# A nanobody against an archaeal four-helix bundle

The starting design is a 118-residue nanobody modelled against the N-terminal region and neighbouring helices of an archaeal four-helix bundle protein. All structures and binding outcomes here are computed, and none comes from an experiment.

Target: MQDFKKLKVWQESRELVKEIYKITEKFPMNEQYGITSQMRRAVTSISANIAEGCGKATQKEFRRFLVIANGSNKEVENFLIISNDLGYVNGVQLGEISQRYEKIGKMLTSLIKKLR

Starting nanobody: EVQLVESGGGLVQPGGSLRLSCAASDYFFLDYEMGWYRQAPGKGREFVAAIDFFGKTKYADSVKGRFTISRDNSKNTVYLQMNSLRAEDTAVYYCAAADLYDDDREYWGQGTQVTVSS

The two are predicted to dock like this:
Amino acid sequence: MQDFKKLKVWQESRELVKEIYKITEKFPMNEQYGITSQMRRAVTSISANIAEGCGKATQKEFRRFLVIANGSNKEVENFLIISNDLGYVNGVQLGEISQRYEKIGKMLTSLIKKLR
Amino acid sequence: EVQLVESGGGLVQPGGSLRLSCAASDYFFLDYEMGWYRQAPGKGREFVAAIDFFGKTKYADSVKGRFTISRDNSKNTVYLQMNSLRAEDTAVYYCAAADLYDDDREYWGQGTQVTVSS
């Protein structure tokens, strides 16, 4: 069992959660059970799955949760692109947030590869 | 950038033991695979042992059964317990840290001398 707080990838995911919650505060109220809810579920799943994986006894189990976290990171990317298409997120905002989820994706991919 | 400081080297008789320590200066110590390498005079640097953040270990054939690598993630420290030392183990021993996220980033300590002599 590892302390997830000491993993850089968890810290990056923690920051992405803050960014997504902040940006979705401005989304239309009719989205509160739509894309707002879906984005918040997806982004919190990244950090939660990293943390849950650190509580597992085996490298194989840890890797499985990182794969789930990587999938959730892709969902966040998808929802942000859609949010930009709908006018809820402008191009500058998308560009700024994309640096974070792209970094998380690279970090998860590298870690997953080393845990075979 | 992580700084690595080795300690515990010295002079020991054949059959003796030494314990090397390597303290790392990075809060994110878990993000590194830690290892020990050694270099005898006139030779290239050779792998001795490595340990990942889950504690999975690897050893060079020449040290298996005699050396044990371990890590204490709470102290940001890696250890090498060296038993049944032989003259052939005489070398400068280097601590190394390999970044799990960037294959091109490796960090090295300054080394500690181990001398096995009668």

Numbering runs sequentially along each chain, not by an antibody scheme. CDR1 lies along the target's Gln2, Lys6, Leu7, Lys8 and Gln11, CDR2 reaches its Gln2, Gln59 and Phe62, and CDR3 spans its Lys8, Val9 and the helix from Met107 to Lys114. Each round edits the template, meaning the best design so far.

## The CDR2 edge and CDR3

Assuming the binder acquires F54T, the complex is predicted to be less stable. Phe54 rests against target Gln59 and Phe62. Threonine adds a hydrogen bond to Gln59 but gives up Phe62, apparently a poor trade here.

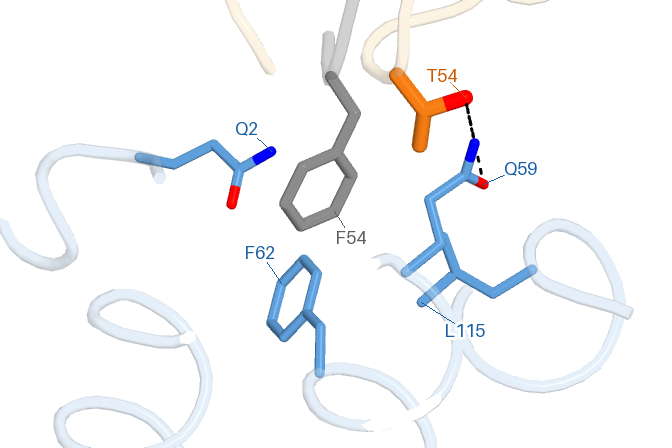
F54T near target Gln59 and Phe62, with the old side chain gray, the new one orange and target residues blue. Here and below, any dashes link polar atoms that lie close in one sampled model; the text goes by what most predictions agree on, which may be fewer bonds.

In the D99R variant, predicted recognition is much poorer. CDR3's Asp99 only grazes target Lys8 and Lys114, yet with arginine the binder has no reliable placement. A positive charge near those lysines is probably repelled.

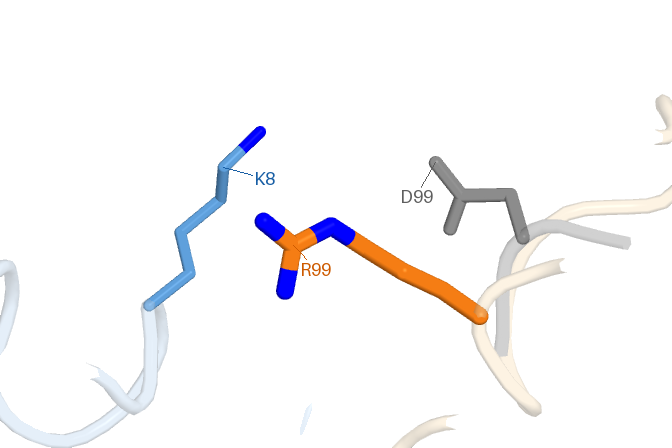
D99R beside target Lys8.

With L100F, the binder is expected to hold the target about as before. The ring keeps leucine's contacts with target Leu111 and Lys114, but the backbone hydrogen bond to Ser110 goes, as does binder Tyr101's contact with target Val9. The starting template stays.

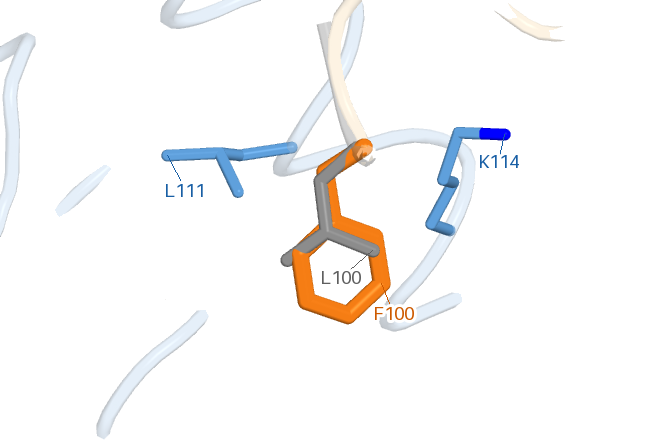
L100F with target Leu111 and Lys114.

Modelling Y101F+D103N gives severely impaired binding. Tyr101 lies among target Lys8, Val9, Met107 and Leu111, while Asp103 forms a salt bridge with Lys114. A hydroxyl and a charge disappear together, so the resulting uncertain placement cannot be pinned on either.

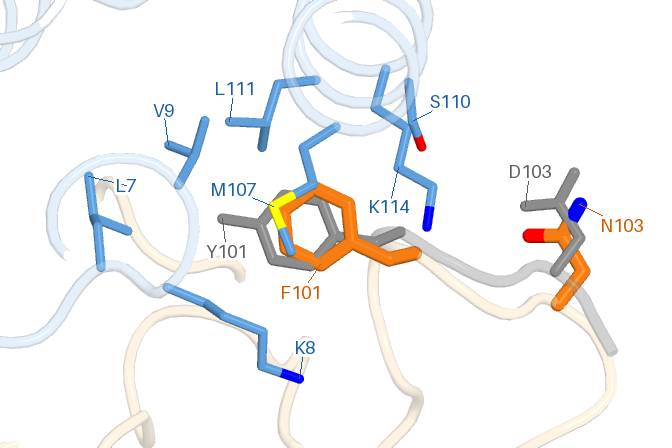
Y101F+D103N with target Lys8, Val9, Met107, Leu111 and Lys114.

## The target's N-terminal stretch and the flanking contacts

If the binder takes F28E, the complex is predicted to be less stable, with no dependable docking geometry. CDR1's Phe28 covers target Lys6, Leu7, Lys8 and Gln11. Glutamate might seem suited to lysines, but their long aliphatic stems probably favor a broad ring.

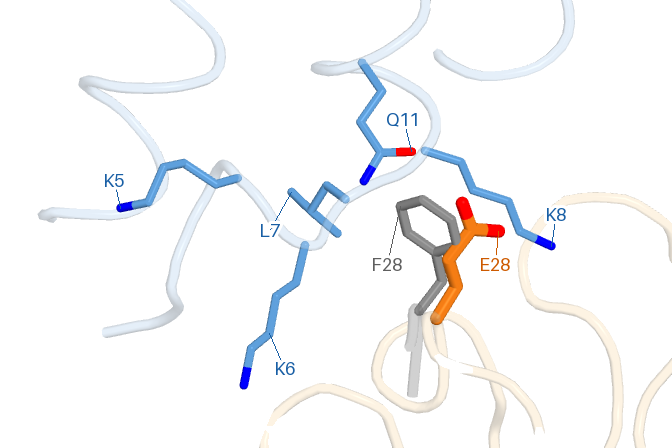
F28E with target Lys6, Leu7, Lys8 and Gln11.

For F54I+D99P, computed recognition is poorer. Ile54 keeps target Gln59 but loses Phe62, and Pro99 makes no lasting contact. The binder shifts: its Asp52 and Asp104 pair with target Lys114 and Lys8, while its Phe28 leaves Lys6 and Leu7. The new salt bridges apparently fail to compensate.

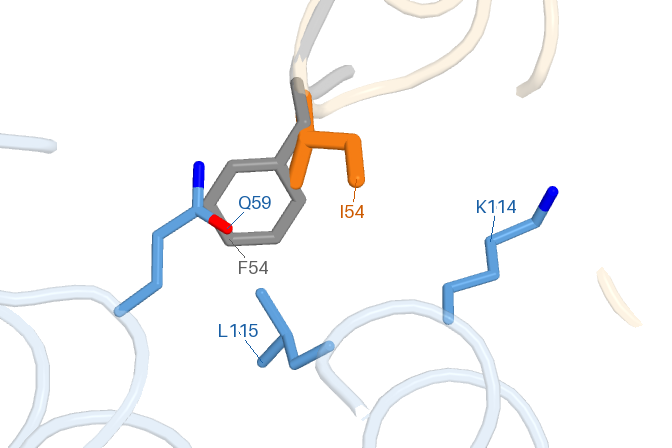
F54I with target Gln59, Lys114 and Leu115, the old binder laid onto the new pose.

Carrying L30G+L100I, the binder is expected to bind more loosely. Leu30 sits against target Gln2, Lys6 and Leu7, a surface glycine can hardly cover. Ile100 retains Leu111 and Lys114, while the backbone bond to target Ser110 passes to Tyr101. The missing leucine side chain is a plausible, unproven cause.

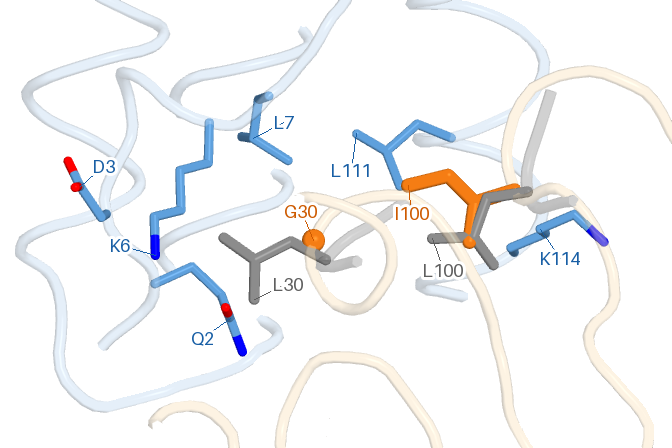
L30G+L100I with target Gln2, Lys6, Leu7, Leu111 and Lys114.

The prediction for L30F is impaired binding. Phenylalanine keeps leucine's partners and adds target Asp3, while framework Asn73 trades its hydrogen bond to target Gln2 for a backbone bond to Lys6. The extra bulk may disturb the local fit.

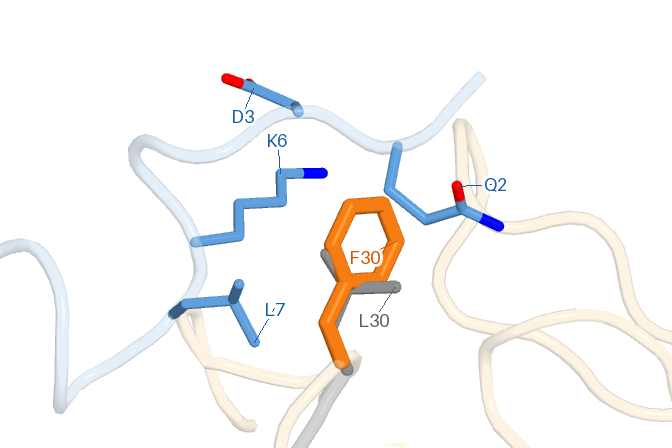
L30F with target Gln2, Asp3, Lys6 and Leu7.

Should the binder acquire F28W+F54T+L100I, the modelled complex is less stable. Trp28 covers the same residues as phenylalanine, but Thr54 again loses target Phe62, Ile100 loses Leu111, and binder Asn73 releases Gln2. These scattered losses may add up.

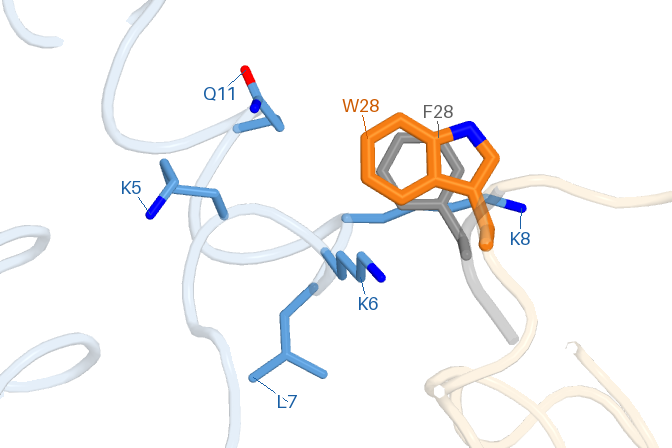
F28W with target Lys6, Leu7, Lys8 and Gln11.

In the F28W+D31N+F54T variant, predicted recognition is better, and this becomes the template. Asp31 hydrogen-bonds to the backbone of target Lys8; Asn31, whose amide can both donate and accept, also engages the Lys6 backbone. Trp28 no longer touches Leu7, Thr54 bonds to Gln59, and binder Phe53 and Asn73 lose their bonds to Gln2. Comparison with the previous round points toward Asn31, but position 100 also differs, so the gain belongs to the combination.

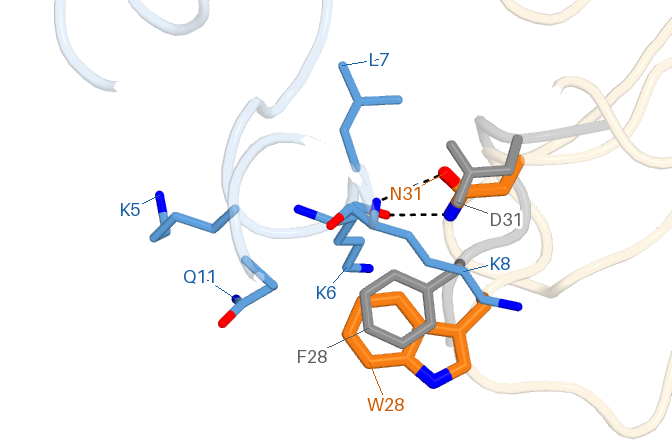
F28W+D31N with target Lys6, Leu7, Lys8 and Gln11.

## Where CDR1 and CDR3 meet the target

Once Y27D+Y32R+Y101W is introduced, the binder is expected to bind far more loosely, and its placement becomes uncertain. Tyr27 and Tyr32 only brush target Lys6 and Lys8, whereas Tyr101 is well embedded. Tryptophan could crowd that site, or Arg32 could repel Lys8.

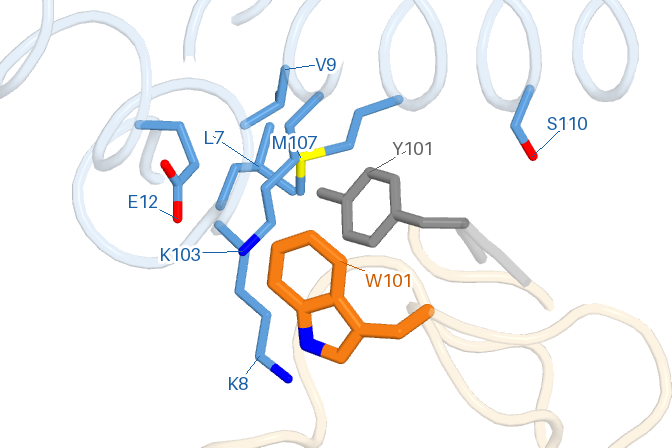
Y101W with target Lys8, Val9 and Met107, the variant laid onto the earlier design's pose.

Modelling L30I gives impaired binding. Isoleucine keeps target Lys6 but loses Gln2 and Leu7. It is leucine's size but branches nearer the backbone, so shape seems to matter here beyond hydrophobicity.

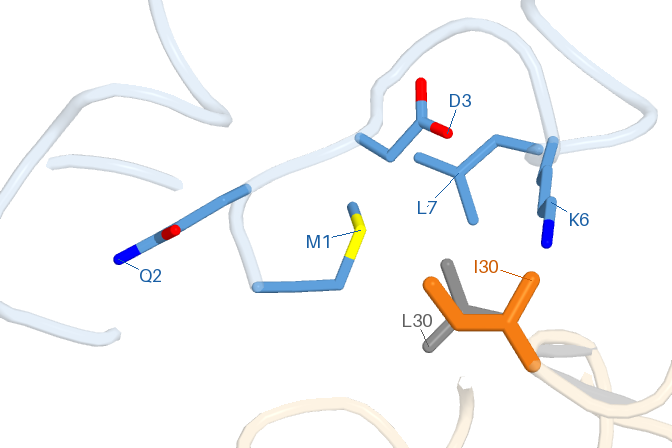
L30I with target Gln2, Lys6 and Leu7.

Assuming the binder acquires L100I+R105K, the complex is predicted to be more stable, and both edits enter the template. Ile100 preserves leucine's contacts, and position 105 stays clear of the target before and after. The change appears at Tyr101, which gains hydrogen bonds to the backbone of target Lys8 and Val9, and from its own backbone to Ser110. CDR3 may seat better, though L100I also featured in unsuccessful combinations and neither edit is isolated.

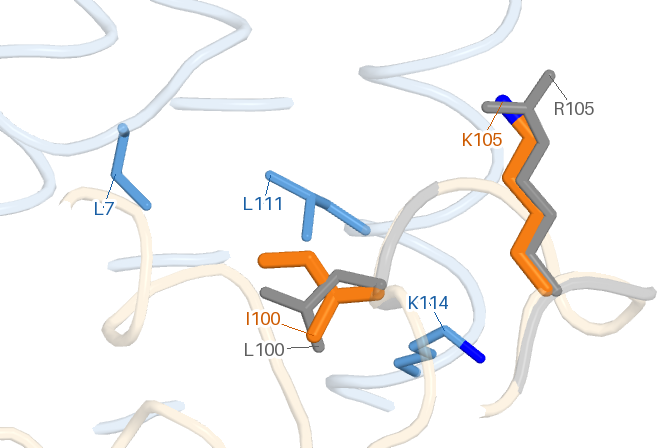
L100I+R105K with target Leu7, Leu111 and Lys114.

## The hydrophobic centre and its charged rim

With W28F+F53L+Y101L, computed recognition is much poorer, leaving no trustworthy arrangement to inspect. In the template, CDR2's Phe53 nestles against target Leu7, Phe62, Leu111 and Leu115. All three side chains shrink, and Leu101 cannot make tyrosine's side-chain hydrogen bonds, so several anchors probably weaken together.

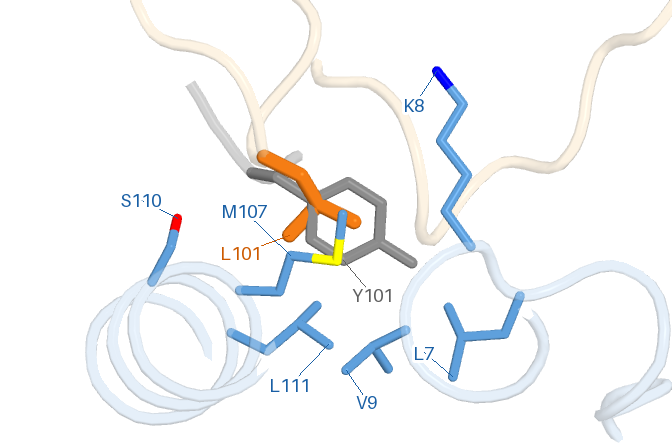
Y101L with target Lys8, Val9, Met107 and Leu111.

Given Y27W+F53W+Y101S, the binder is expected to bind far more loosely, again without a settled position. Position 27 is peripheral, but Trp53 may overfill its hydrophobic patch. Ser101 keeps a hydroxyl without the ring that presumably carries it to the target backbone.

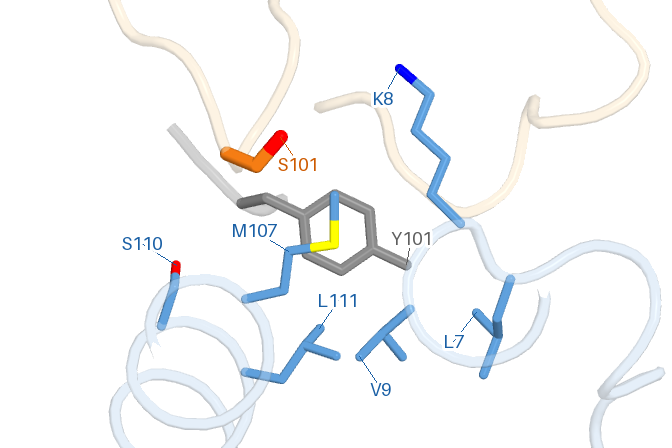
Y101S with target Lys8, Val9, Met107 and Leu111.

The prediction for E33D is improved binding, and the template takes it up. CDR1's Glu33 has no persistent partner, whereas Asp33 forms a salt bridge with target Lys114, displacing binder Asp103 from that role. Binder Phe53 also gains contact with the lysine. The shorter acid seems to hold Lys114 where it can both pair and pack.

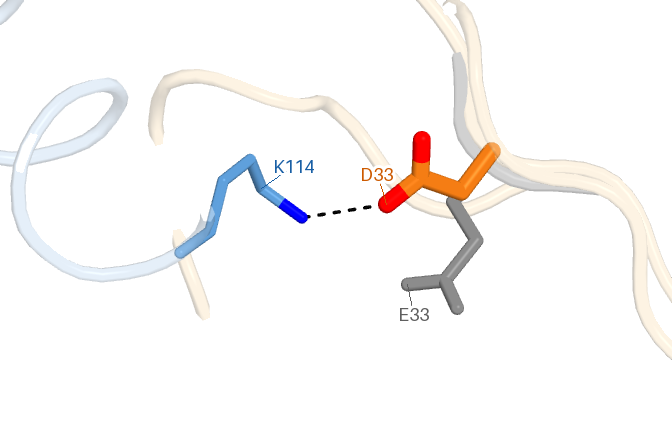
E33D beside target Lys114.

If the binder takes W28Y+Y101T, the modelled complex is far less stable. Tyr28 keeps tryptophan's partners, but Thr101 retains only target Met107, and binder Phe53 leaves Leu7 and Phe62. New polar links, including binder Tyr32 and Asp99 to target Lys8, seem not to make up for this. The contacts implicate position 101, without proving it.

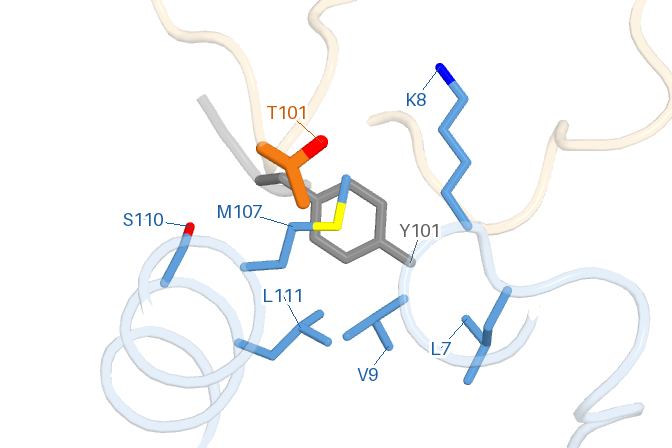
Y101T with target Lys8, Val9, Met107 and Leu111.

## What this target wants

The best design carries F28W+D31N+E33D+F54T+L100I+R105K. It is predicted to bind far better than the start, with a confidently modelled interface.

Final nanobody: EVQLVESGGGLVQPGGSLRLSCAASDYWFLNYDMGWYRQAPGKGREFVAAIDFTGKTKYADSVKGRFTISRDNSKNTVYLQMNSLRAEDTAVYYCAAADIYDDDKEYWGQGTQVTVSS

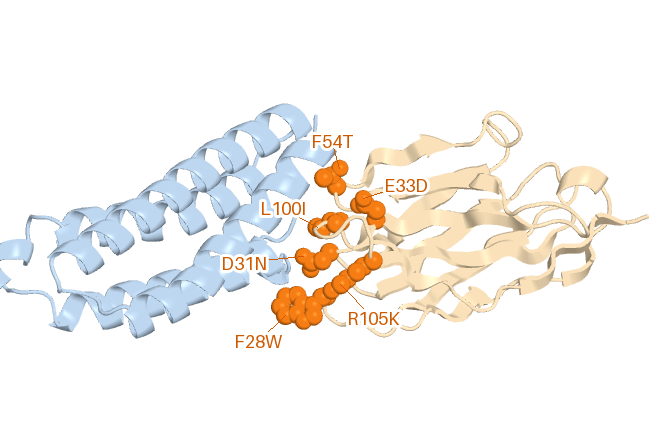
The final complex, with the target pale blue, the binder pale orange and side chains that differ from the start as orange spheres.

Along the target's N-terminal stretch, the predictions favor an aromatic ring at binder position 28, leucine at 30 and, within the successful combination, asparagine at 31 to engage the backbone.

In the centre, they favor keeping Phe53 against the target's leucines and Phe62, and Tyr101 for both packing and hydrogen bonding. Every variant replacing Tyr101 fares far worse, although each carries other edits. Position 100 accepts several hydrophobic side chains against target Leu111 and Lys114, and aspartate at 33 suits that lysine better than glutamate. Thr54 bonds to target Gln59 and touches Phe62 in the final model, but is unfavorable alone in the starting design.

The predictions argue against arginine at 99, glutamate at 28, reshaping Leu30, and giving up central packing for extra polar contacts.